# Side-chain edits at the interface of a minibinder and the ATP synthase epsilon chain

The target was the epsilon chain of a gammaproteobacterial ATP synthase, a subunit of the enzyme's central stalk. The site was a surface of beta strands and adjoining loops, with both nonpolar and charged side chains.

Target sequence: MTAPLHLLLTTPQRVLIDAEVVALRAEDASGAFGILPGHTDLLTVLVPTVLRWRLADGSRHYCAVSGGVLSLSAGELRIACREAVLGERLETLQAEVDSEREARRERMRQARVEHLQLHTRAVRQLVRYLRAGEPTPFTEDGGQS

Starting binder sequence: MTAAEYLLEQGYELLESAEEDETEENSEANRIFKEFVREFIRALEEVKAGKDTGIKLRIPLPN

Predicted complex (target, then binder):
Amino acid sequence: MTAPLHLLLTTPQRVLIDAEVVALRAEDASGAFGILPGHTDLLTVLVPTVLRWRLADGSRHYCAVSGGVLSLSAGELRIACREAVLGERLETLQAEVDSEREARRERMRQARVEHLQLHTRAVRQLVRYLRAGEPTPFTEDGGQS
Amino acid sequence: MTAAEYLLEQGYELLESAEEDETEENSEANRIFKEFVREFIRALEEVKAGKDTGIKLRIPLPN
């Protein structure tokens, strides 16, 4: 009944993935999530993560990404990311992602202390909105939470 | 900054980076990358404008 998803992943330098898939797992700021055929249309921005997908033959495939934009429209699953590494071993790719997450945290600490007022302002807004999403929705109107 | 504004900023940064990185050798992949990012931006603009698109923004931040 439901057609497979068409996964297309590209960096500015090359198209890395062009495949019909029956499942994909990814991660954004809200956490890990999965996409199956028939999923409603979706937009998000990925964090550094290991993408995982399955083909109809049951094979599992992996790609580490440094982040990127993801859109799903009518079964077309499109990912644009600046850096991506295909791999056969989940543990190796996970180590690369863990390293990228640590580097990202260090840049945020340094920006908060020393350097990037514009980035600091953007990070503070994100943190404020995340905290406004806690069990107390008192900022519904004014905080745009 | 709203969630939609944050996502749009990420999209525009990706476009700018791709424009700077384009070479003769990567021009086709670069074009496809920018097309994906432009489609992402266009869909976000429709959501931000209040159109009933059926599209879900997954980030749990308010508009």

The 63-residue binder met this surface through two helices, the loop between them and an extended C-terminal loop. All structures and binding changes were computed, not measured in the laboratory. Each trial edited the best design so far, called the incumbent, and was compared with it. Target residues are labelled as such, and all others belong to the binder.

## The strand surface and the target's proline loop

Trial 1 combined F40->W and A43->I in helix 2. F40 had rested against target L43, T44, V69 and L70, and A43 against target L43. The variant's predicted affinity, set against the starting design, came out about even, and the start remained the incumbent. W40 touched target L43, V45, V69 and S71 and formed a hydrogen bond to the backbone of target L70, while I43 stayed on target L43. The patch apparently had room for a larger aromatic ring, although the pair brought no net benefit.

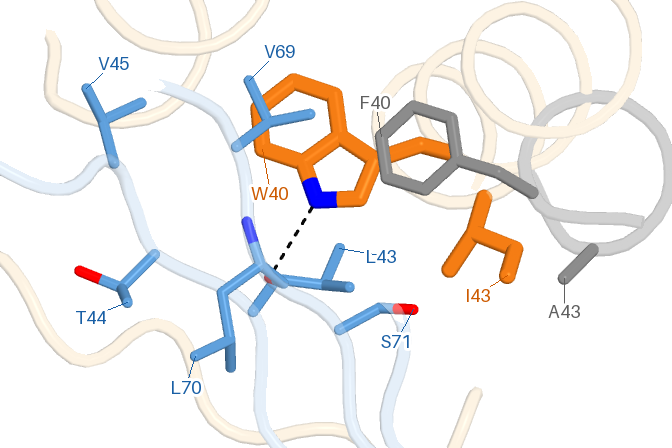
F40->W and A43->I beside target L43, T44, V45, V69, L70 and S71, with old side chains in gray, new ones in orange and target residues in blue. Here and below, any dashes link polar atoms that lie close in one sampled model; the text follows the consensus of the predictions, so the two can differ.

Trial 2 made the single edit A18->S in helix 1, where alanine had lain against target P12. Once serine was introduced, the design became a weaker binder in the prediction and was set aside. S18 only grazed the proline. A hydroxyl is costly to remove from water, and the nonpolar proline ring probably offered nothing in compensation.

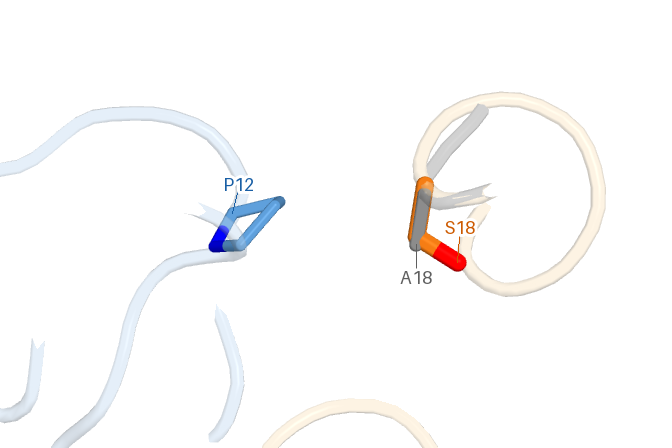
A18->S beside target P12, with the old binder superimposed on the new pose.

Trial 3 paired A29->K with F40->I, both in helix 2. A29 had contacted target Q13 and R14, and F40 had covered the patch around target L43 and V69. The edits probably left the binder holding the target far less tightly, according to the prediction, and were dropped. The variant could not be placed reliably, so its contacts were unknown. Lysine may have crowded or repelled target R14, and isoleucine may have covered too little of the patch, but these effects could not be separated.

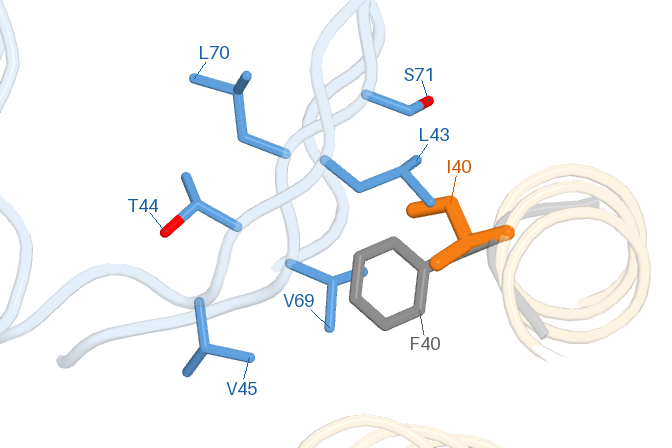
F40->I near target L43, T44, V69 and L70, with the variant superimposed on the earlier design's pose.

Trial 4 evaluated F40->V with I55->M. F40 had occupied the same patch, and I55, in the C-terminal loop, had touched target D41, L42 and L43. The result was a looser predicted binder than the incumbent and was not kept. M55 retained the isoleucine's partners, whereas V40 kept only target L43 and V69, and the binder shifted on the target. The lost coverage suggested that valine was too small, though a cost from methionine could not be excluded.

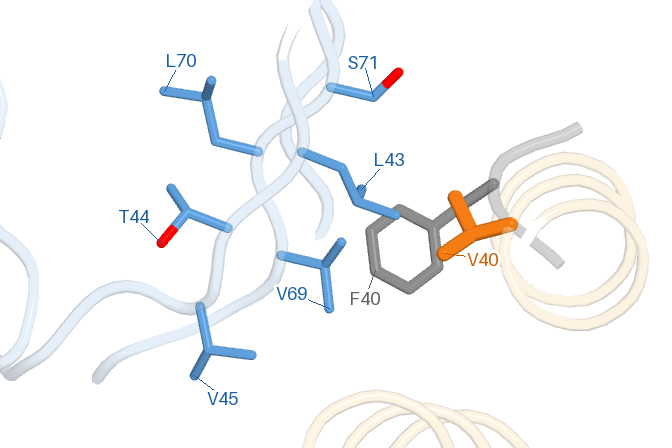
F40->V among target L43, T44, V45, V69, L70 and S71.

## The C-terminal tail and the helix flanks

Trial 5 introduced N63->Q at the C terminus, where asparagine had made no lasting contact with the target. The variant's computed affinity came out roughly level with that of the incumbent, which stayed. Q63 was equally unengaged, so an extra methylene presumably had little to act on.

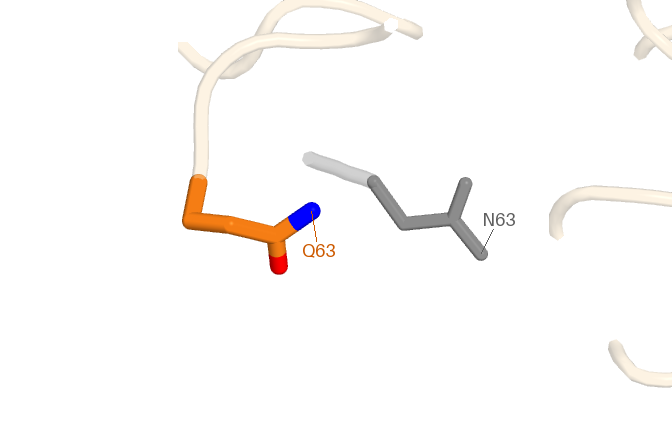
N63->Q, with the old binder superimposed on the new pose and no target residue near enough to draw.

Trial 6 combined I32->V in helix 2 with L61->F in the tail. I32 had brushed target T10 and V15, and L61 had no regular partner. With both edits in place, the modelled binder became neither appreciably tighter nor weaker, and neither was retained. V32 made the same faint contacts and F61 found no stable ones. Both positions seemed too peripheral for these changes in size to matter.

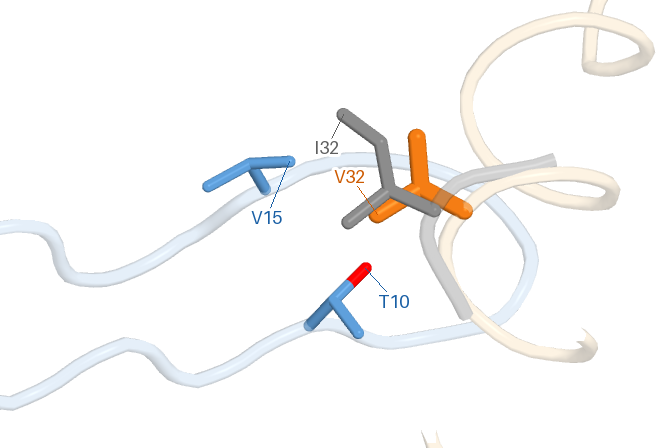
I32->V beside target T10 and V15.

Trial 7 joined D21->L in helix 1 to A43->L in helix 2. D21 had scarcely reached target Q13, and A43 had touched target L43. The pair was predicted to leave the binder gripping the target more tightly, and this variant became the incumbent. L21 settled against target P12, while binder L43 kept the contact with target L43. Replacing a carboxylate with leucine plausibly suited the proline ring, and the larger residue at 43 may have buried more nonpolar surface. Neither edit was tested alone.

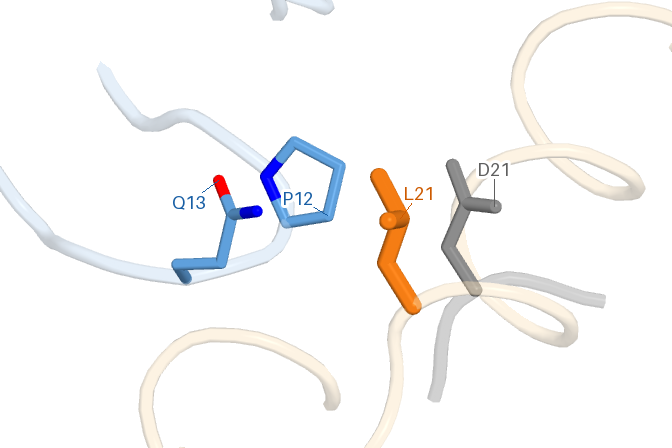
D21->L beside target P12 and Q13.

Trial 8 examined E39->M in helix 2. The glutamate, which had formed a salt bridge with target R78 in the starting design, only skimmed it in the incumbent. The resulting binder was computed to be about as tight as the incumbent, so E39 stayed. M39 lay against the arginine, but this nonpolar contact apparently offered no advantage over a loosely placed opposite charge.

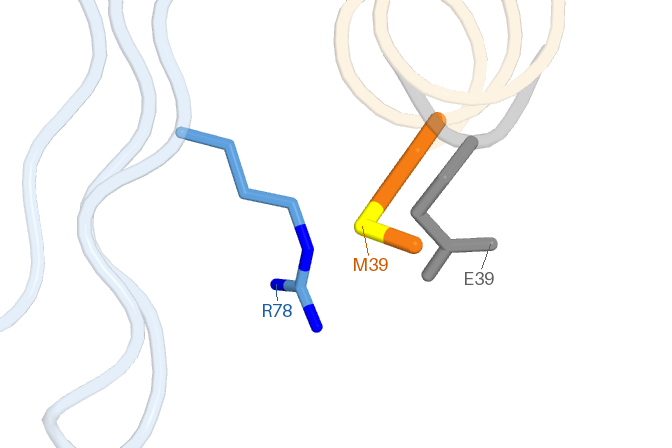
E39->M beside target R78.

Trial 9 combined S17->D in helix 1 with F40->T. S17 had touched and hydrogen-bonded to target R82, and F40 still spanned target L43, T44, V69 and L70. Predicted affinity came out behind the incumbent's, and the variant was discarded. D17 formed a salt bridge with target R82, but T40 reached only target L43 and the pose moved. Any benefit from the charge pair was probably outweighed by placing a small, partly polar residue on a hydrophobic patch.

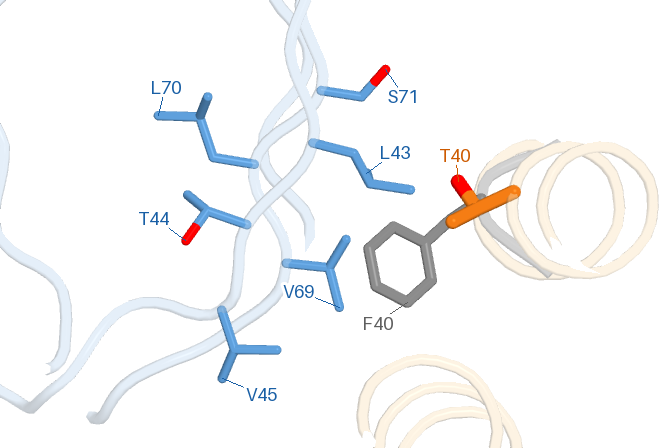
F40->T among target L43, T44, V45, V69, L70 and S71.

## The binder's loops and the middle of helix 2

Trial 10 paired F33->Y in helix 2 with R58->Q in the C-terminal loop. Binder F33 had nestled among target T10, T11, P12, A80 and C81. R58 had made a salt bridge with target D28, a contact with target F33 and a backbone hydrogen bond with target L43. Once edited, the design became a weaker predicted binder and was dropped. Y33 kept the ring's partners, and Q58 kept the backbone bond, touched target L42 and hydrogen-bonded to target D28. Loss of the charge pair, burial of the tyrosine hydroxyl, or both could have been responsible.

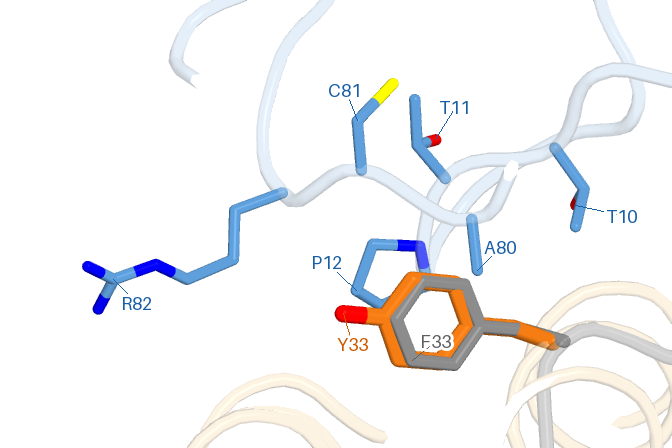
F33->Y among target T10, T11, P12, A80, C81 and R82.

Trial 11 made T2->H near the N terminus, where threonine had no persistent target contact. The edit was expected to leave binding about as tight as before, and the incumbent stood. Histidine also failed to engage the target, which likely explained the unchanged result.

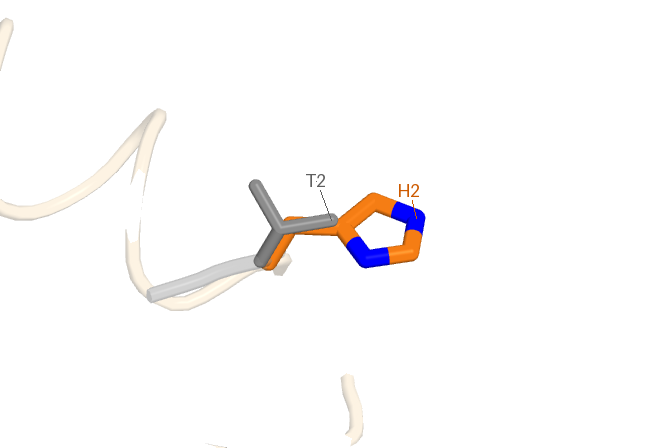
T2->H, with the old binder superimposed on the new pose and no target residue within drawing range.

Trial 12 tested N26->I in the loop between the helices, where asparagine had leaned on target Q13. The resulting binder was predicted to be much looser than the incumbent and was rejected. I26 made no sustained target contact, although R58 gained contacts with target L42 and T44. The local loss hardly explained so large an effect. Asparagine can adopt turn conformations that beta-branched isoleucine disfavors, so the edit may have disturbed the loop that positioned the helices.

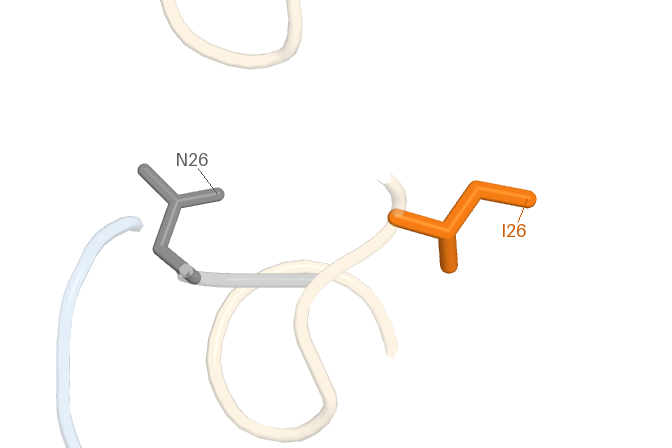
N26->I, with the old binder superimposed on the new pose and no target residue near enough to draw.

Trial 13 combined F36->V in helix 2 with I59->S in the C-terminal loop. F36 had contacted target L8, T10 and R78, while I59 had only brushed target S30. The variant's predicted affinity came out ahead, and it became the incumbent. V36 sat against target R78 and A80, S59 made a backbone hydrogen bond with target S30, and I32 closed onto target V15. The smaller residue at 36 may have let the helix seat better, and serine may have suited the polar loop contact, but their contributions were not isolated.

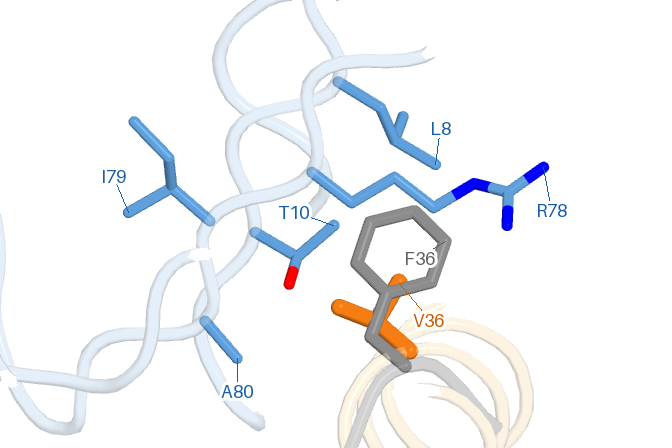
F36->V among target L8, T10, R78, I79 and A80.

## The helix faces over the target strands

Trial 14 revisited F33->Y, now with binder L43->I. Binder F33 had contacted target T10, T11, P12, A80 and C81, and binder L43 had touched target L43. With these edits, the design became a weaker binder in the model and was not kept. Both new residues retained their partners, so the contacts did not explain the decline. Tyrosine's presence in this trial and trial 10 cast suspicion on its hydroxyl, although each time another edit could have been at fault.

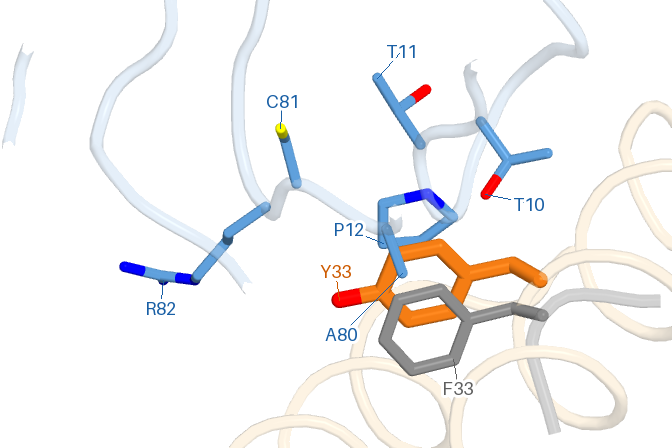
F33->Y beside target T10, T11, P12, A80, C81 and R82.

Trial 15 paired L7->F in helix 1 with F33->I. L7 had lain against target L43 and V45, and binder F33 had filled its site around target P12 and A80. The edits probably left binding about as tight, as modelled, and the incumbent remained. F7 touched target T44 and V45, and I33 kept all the ring's partners except target C81. Helix 1 gained contacts through Y6, L14 and A18, while N30 lost its backbone-to-backbone hydrogen bond with target P12. An aliphatic residue thus seemed tolerable at 33, though gains along helix 1 may have masked a cost.

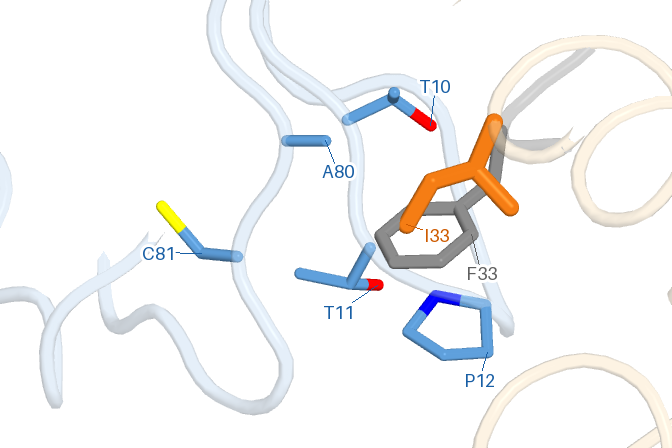
F33->I among target T10, T11, P12, A80 and C81.

Trial 16 evaluated E39->D, shortening a glutamate that had made only glancing contact with target R78. The resulting binder was predicted to be about as tight as the incumbent and did not replace it. D39 formed a salt bridge with target R78, and L7 gained a contact with target T44. As with methionine, closer engagement of this arginine brought no clear benefit, perhaps because the position lay exposed to water.

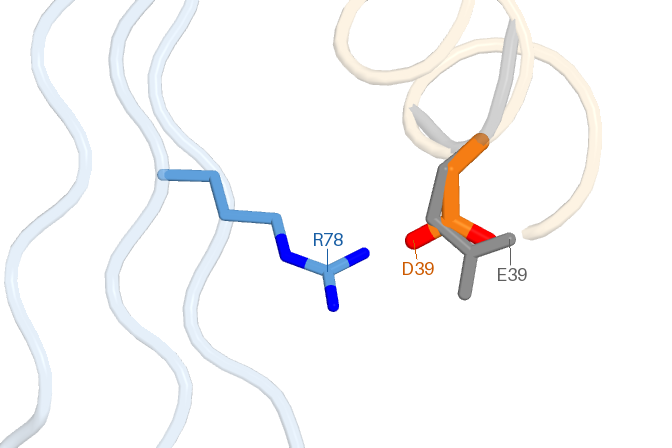
E39->D beside target R78.

Trial 17 introduced L44->T in helix 2, where leucine had rested on target L43. Set against the incumbent, the variant came out ahead in predicted affinity and was carried forward. T44 only just reached target L43, while Y6 in helix 1 gained a contact with target V45. The reduced local contact did not explain the gain. A smaller side chain may have eased crowding and allowed helix 1 to settle closer.

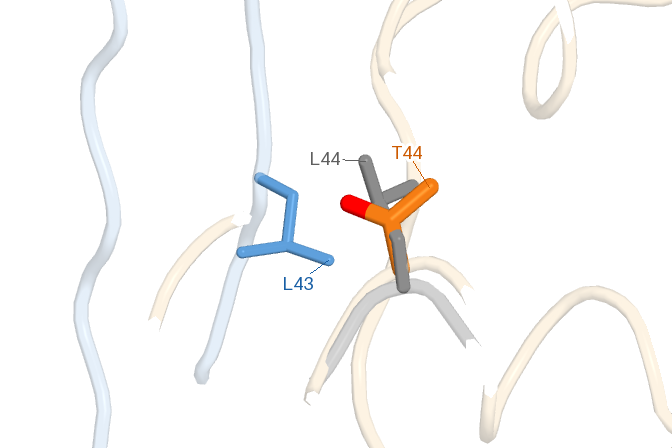
L44->T beside target L43.

## The whole interface

The best design was that of trial 17, which carried D21->L, F36->V, A43->L, L44->T and I59->S. It was predicted to bind far better than the start, and its interface was modelled with confidence.

Final binder sequence: MTAAEYLLEQGYELLESAEELETEENSEANRIFKEVVREFIRLTEEVKAGKDTGIKLRSPLPN

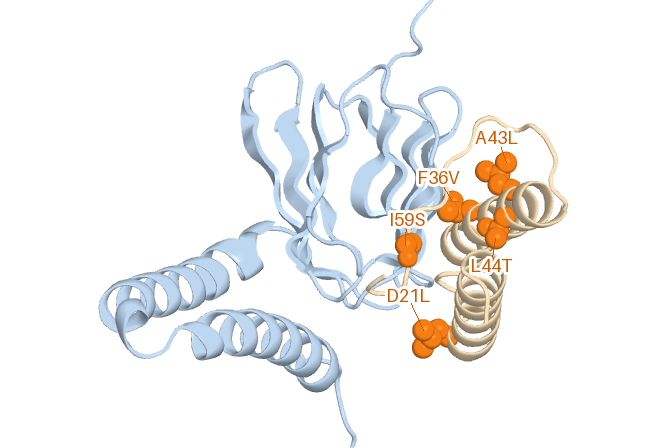
The final complex, with the target in pale blue, the binder in pale orange and side chains that differ from the start as orange spheres.

The predictions favored a largely nonpolar helix 2 face, built on binder F33 beside target P12 and A80, and on F40 across target L43 and V69. Position 40 appeared to need a large aromatic ring: a tryptophan variant held level, whereas those with isoleucine, valine or threonine fell behind, always alongside another edit. Position 33 appeared to prefer a fully nonpolar side chain to tyrosine. Around these anchors, leucines at 21 and 43 were favored together, as were valine at 36 and serine at 59. Threonine was preferred to leucine at 44, so more bulk was not always better.

Polar contacts framed this face. S17 hydrogen-bonded to target R82, N30 to the backbone of target P12, and the backbones of K56 and R58 to the stretch at target D41 and L43, while the R58 side chain paired with target D28. The predictions favored keeping N26 over isoleucine and A18 over serine and, less certainly, avoiding lysine at 29 and loss of the charge at 58. Edits near the termini or at positions 32 and 39 made little predicted difference.